The target was a superoxide dismutase [Cu-Zn] from Paracoccaceae.

Target sequence: MMTCRTLCLALSLSAAPFGFAAAQTEVPFQAGSEAATGTAQLTPAKGGVLLGIKLEGMPPSSWLALHIHQNPACDHAGGHEAAGGHFNPGNVEHGWLSETGPHAGDLPNIRSDAEGRVEVEVFAPLVTWEAGEATIQGRALIVHAKADDYKTQPSGDAGKRLACAVIPAP

Starting minibinder sequence: NLLEIMLRNIIRKIKQIRKIRKKIAKMRGSLGSPEGKRARRQLRQMREELSEDIESFIKALLAA

Every structure and outcome here reflects a computed view of the interface, not a laboratory measurement.

Here's what Met46→His did to the starting binder: it lowered predicted affinity. Met46, on the binder's second helix, had rested against the target's Asn91, and with histidine the binder could not be placed reliably. A rigid, polar ring may have been a poor substitute for a flexible, nonpolar chain. The starting design remained the current lead.

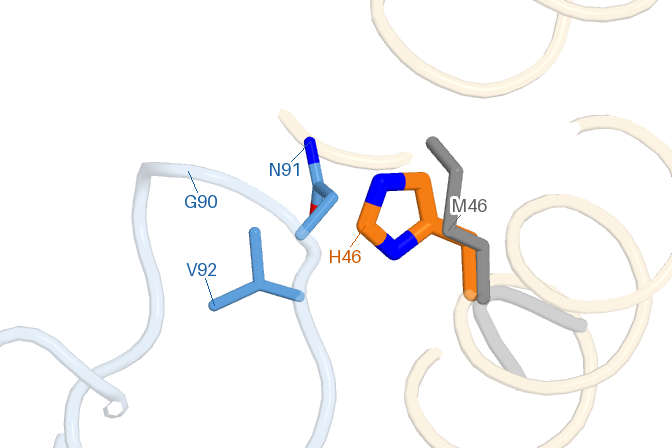
Met46→His is overlaid on the earlier pose, with the old side chain in gray, the new one in orange, and target residues Gly90, Asn91 and Val92 in blue. The close-ups each come from a single predicted structure, whose polar contacts are dashed; the description keeps to bonds found in a majority of the models.

For the variant carrying Gln16→Arg + Arg40→Met + Asp53→Met, predicted association was disfavored relative to the current lead. Gln16, on the first helix, had hydrogen-bonded to target Asn91, and Asp53, on the second, to target Gln70, while Arg40 had no regular partner. No dependable pose emerged. Losing those bonds may have mattered, but no single mutation could be blamed.

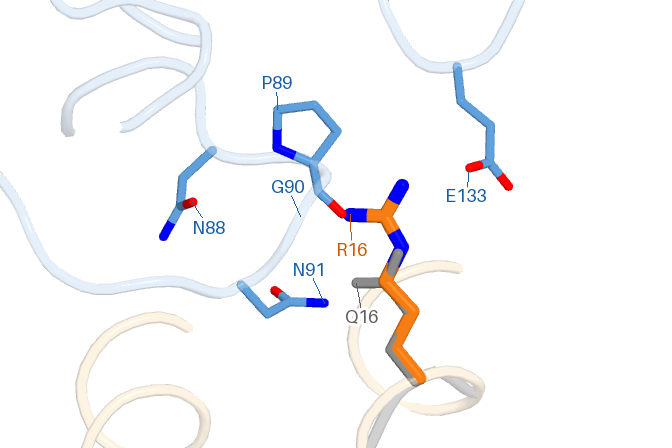
Gln16→Arg is overlaid on the earlier pose near target Asn88, Gly90 and Asn91.

A note on Arg38→Asp: predicted binding went down. Arg38, on the second helix, had only grazed the target's Glu99 and Thr100, and the variant's placement was uncertain. Putting a negative charge near that glutamate plausibly turned attraction into repulsion.

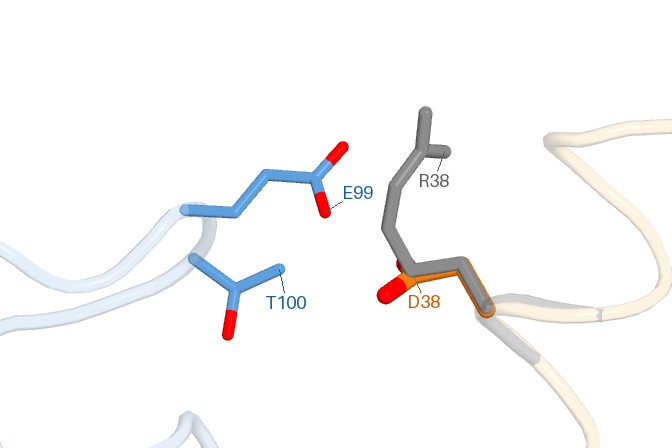
Arg38→Asp is overlaid on the earlier pose beside target Glu99 and Thr100.

With Gln45→Val in place, the binder was predicted to outperform the current lead by a wide margin. This second-helix glutamine had hydrogen-bonded to the backbone of target Val92, whereas valine packed against both Asn91 and Val92. A compact, nonpolar side chain seemed to suit that loop better.

The pose also shifted. Binder Ile5 gained packing on target Asn71, Met6 moved from target Asn71 to Ala82, and Arg41 settled against target Thr100. Binder Leu2 left target Pro72, and Asn9 lost its hydrogen bond to target Asn71. Some of the gain may have come from this rearrangement. The variant became the current lead.

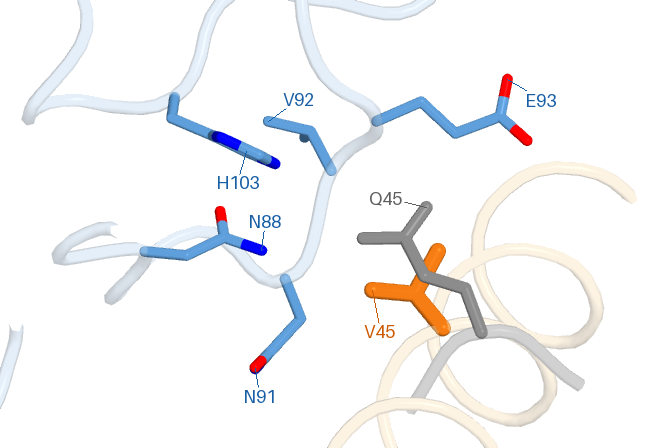
Gln45→Val is shown with target Asn88, Asn91, Val92, Glu93 and His103.

Here's what Leu2→Ile + Asn9→Ala + Phe57→Tyr did: it raised predicted affinity. At the start of the first helix, Leu2 had packed on target Ala73 and Ala82, and isoleucine lay against Asp75 instead. Asn9 had leaned on target Asn71, which alanine merely brushed. Position 57, on the second helix, made no lasting contact with either ring. The contacts did not reveal which mutation helped, and all three were carried into the current lead alongside Val45.

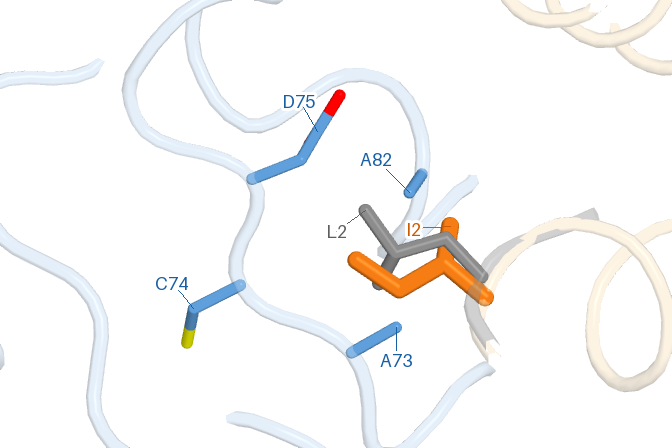
Leu2→Ile is shown with target Ala73, Cys74, Asp75 and Ala82.

For the binder carrying Ile2→Lys + Ala9→Asn + Gln42→Glu, modelled association was strongly disfavored relative to the current lead. Ile2 had packed on target Asp75, and Ala9 had skimmed target Asn71. Gln42, on the second helix, had bonded to the backbone of target Gly90 and rested on Asn91. The variant found no convincing pose. Two new charges at the interface may have been costly to strip of water, though their effects were not separated.

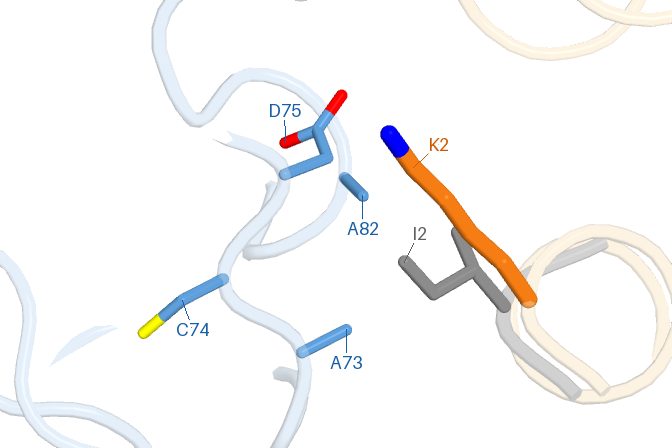
Ile2→Lys is overlaid on the earlier pose near target Ala73, Asp75 and Ala82.

As for Ser56→Met, predicted binding fell sharply. The serine, on the second helix, had hydrogen-bonded to target Glu81. Methionine packed against that glutamate instead, and the pose shifted. A small hydroxyl probably served the carboxylate better than a long side chain with no hydrogen bond to donate.

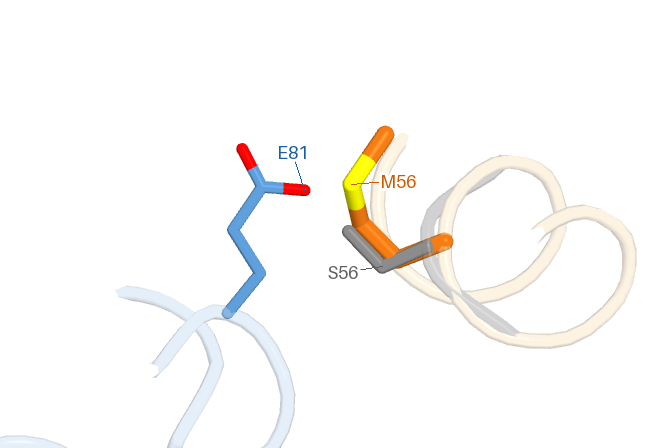
Ser56→Met is shown beside target Glu81.

With Met6→His + Met46→His + Glu49→Lys in place, the binder fell far short of the current lead in the predictions. The methionines had packed on target Ala82 and Asn91, respectively, and Glu49 had hydrogen-bonded to target Asn88. With all three altered, no trustworthy pose remained. His46 had already been unfavorable alone in the starting design, so it likely contributed, but its share was unknown.

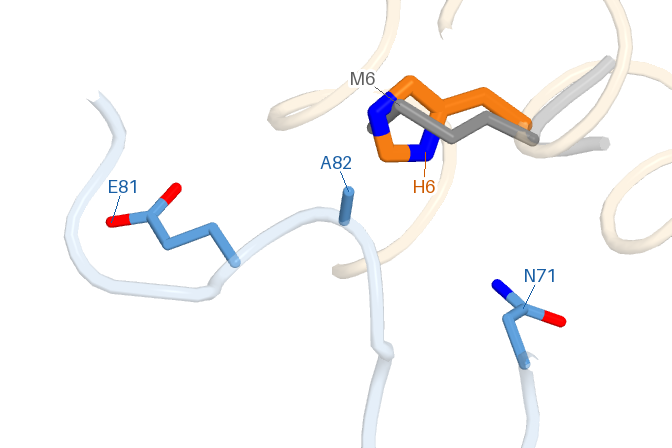
Met6→His is overlaid on the earlier pose near target Asn71, Glu81 and Ala82.

Here's what Arg8→Lys did: it left predicted affinity about the same. Neither side chain at this first-helix position kept in contact with the target, and the positive charge was preserved, so presumably little changed at the interface. The current lead kept Arg8.

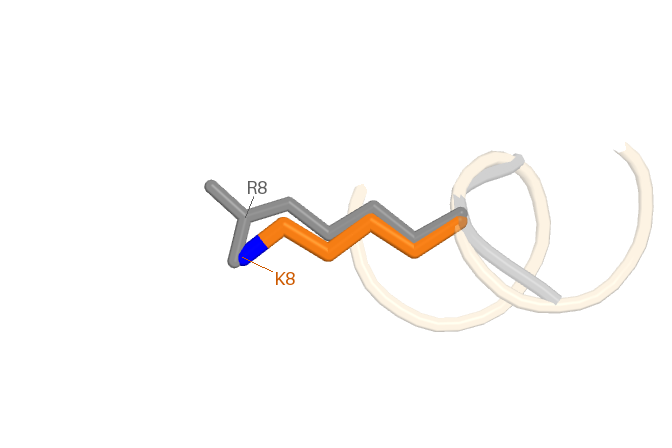
Arg8→Lys is shown with no target residue close enough to draw.

For the variant carrying Glu49→Ala, computed association was less favorable than for the current lead. From the second helix, glutamate had reached target Asn88 with a hydrogen bond, while alanine made no steady contact. A methyl group cannot accept a bond from an asparagine amide, which probably explained the loss.

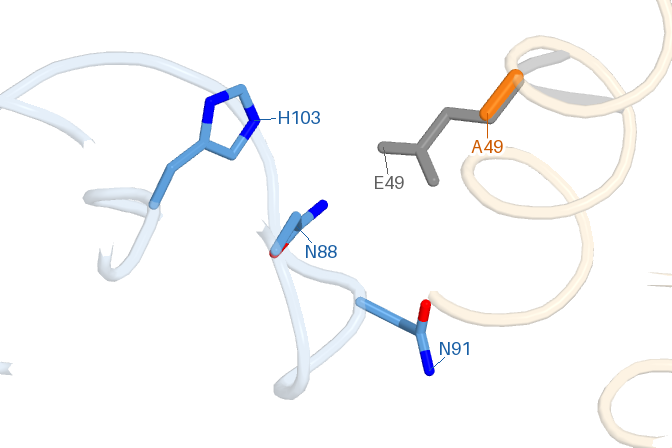
Glu49→Ala is shown with target Asn88, Asn91 and His103.

A note on Ile2→Arg: predicted binding dropped steeply. Isoleucine had packed against target Asp75, so a salt bridge might have seemed within reach, yet the variant had no well-defined placement. Together with the earlier lysine-containing variant, this suggested that aliphatic packing mattered more here than an opposite charge.

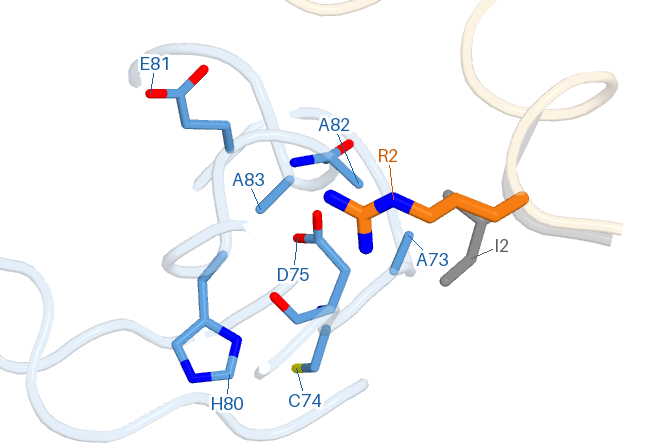
Ile2→Arg is overlaid on the earlier pose near target Ala73, Asp75, Glu81 and Ala82.

With Ile2→Leu + Val45→Gln + Ser51→Pro in place, the binder was predicted to underperform the current lead badly. Two mutations restored starting residues, replacing the isoleucine on target Asp75 and the valine on target Asn91 and Val92. Ser51 had no regular target partner, but proline could have distorted the second helix. The pose became uncertain, and both the proline and the loss of valine were plausible causes.

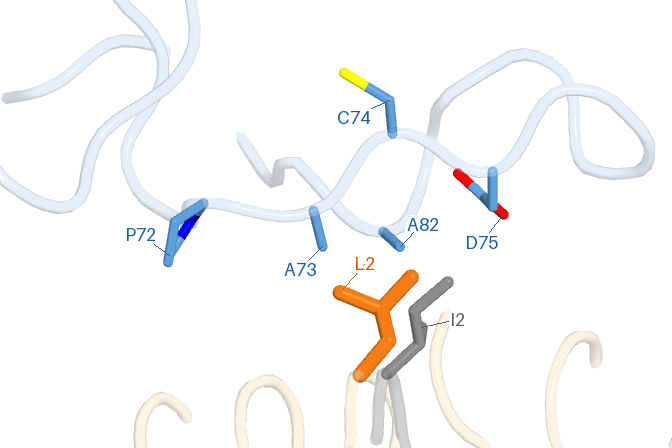
Ile2→Leu is overlaid on the earlier pose near target Pro72, Ala73, Asp75 and Ala82.

Here's what Ile20→Gln + Leu50→Asn + Leu62→Arg did: it greatly lowered predicted affinity. None of the original residues had steadily touched the target, and neither did Gln20 or Asn50. The binder adopted a different pose, with Arg62 against target Trp63. Replacing three hydrophobic residues may have loosened the packing between the binder's own helices, although the target contacts could not establish that.

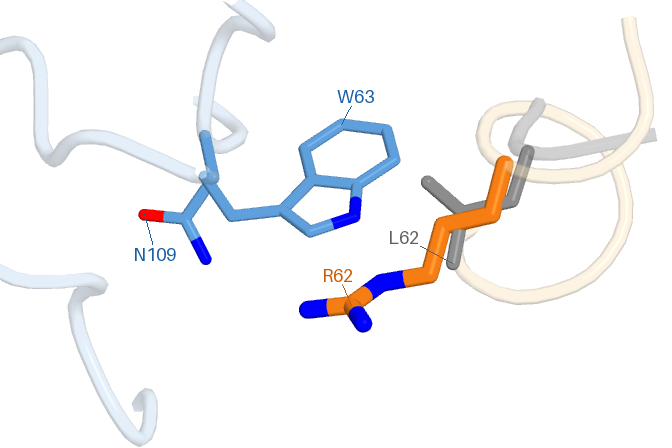
Leu62→Arg is shown near target Trp63 and Asn109, with the old binder overlaid on the new pose.

For the binder carrying Met46→Asn, predicted association was heavily disfavored relative to the current lead. Packing on target Asn91 gave way to a hydrogen bond with the same residue, and binder Gln42 lost its bond to the backbone of target Gly90. Since histidine had also fared worse, this position appeared to need methionine's nonpolar surface, even opposite a polar residue.

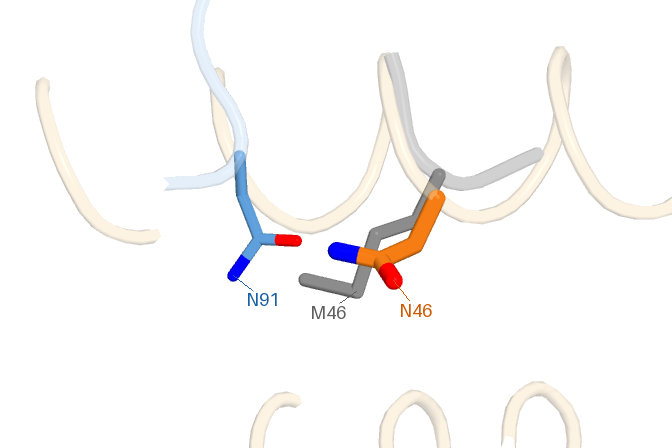
Met46→Asn is shown beside target Asn91.

As for Met6→Phe, predicted binding went down a long way. Both side chains packed on target Ala82, but the neighboring first-helix residue, Ile5, lost its contact with target Ala73. The stiff, bulky ring may have kept the helix from seating closely.

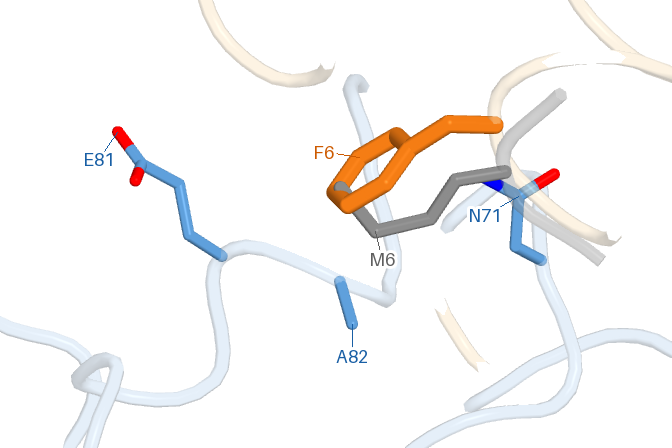
Met6→Phe is shown with target Asn71, Glu81 and Ala82.

With Val45→Asn in place, the binder was predicted to trail far behind the current lead. Asparagine still packed on target Asn91 and added a hydrogen bond to its backbone, but the packing on Val92 disappeared. Both amides tried here bonded to the target's backbone and both did much worse than valine, pointing to nonpolar contact with Val92 as the more valuable interaction.

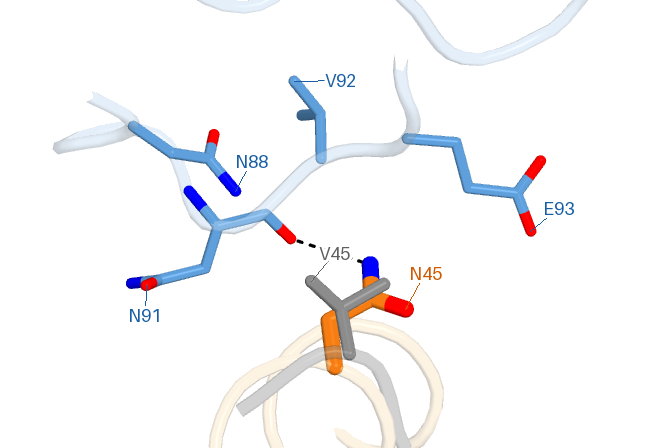
Val45→Asn is shown with target Asn88, Asn91, Val92 and Glu93.

The best design overall carried Leu2→Ile + Asn9→Ala + Gln45→Val + Phe57→Tyr. It was predicted to bind far better than the starting design, with a confidently modelled interface.

Final sequence: NILEIMLRAIIRKIKQIRKIRKKIAKMRGSLGSPEGKRARRQLRVMREELSEDIESYIKALLAA

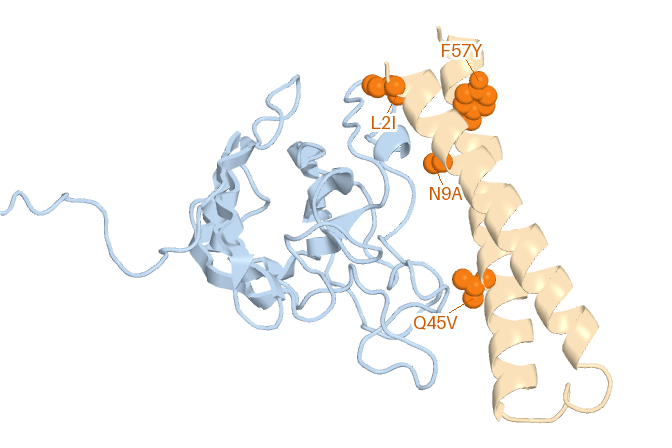
The final complex is shown with the target in pale blue, the binder in pale orange, and the side chains that differ from the start as orange spheres.

So what did this target want? At its loop from Asn88 to Val92, the predictions favored nonpolar packing from the binder's second helix: a compact valine at 45 and a flexible methionine at 46. Around these, they favored a hydrogen-bond acceptor, Glu49, for target Asn88, and a small donor, Ser56, for target Glu81. The best design also kept Gln42 on target Gly90 and Asn91, Arg41 on target Thr100, and a salt bridge from Lys59 to target Glu81, though none of these was tested alone.

On the first helix, the predictions favored nonpolar, nonaromatic side chains, with Ile2 against target Asp75 and Met6 against target Ala82, while the unvaried Ile5 lay across target Asn71, Pro72 and Ala73. They argued against a positive charge at binder position 2, a bulky ring at 6, an acid at 38 and, more tentatively, changes likely to disturb the binder's helices. They also consistently disfavored trading the nonpolar packing at 45 or 46 for a hydrogen bond.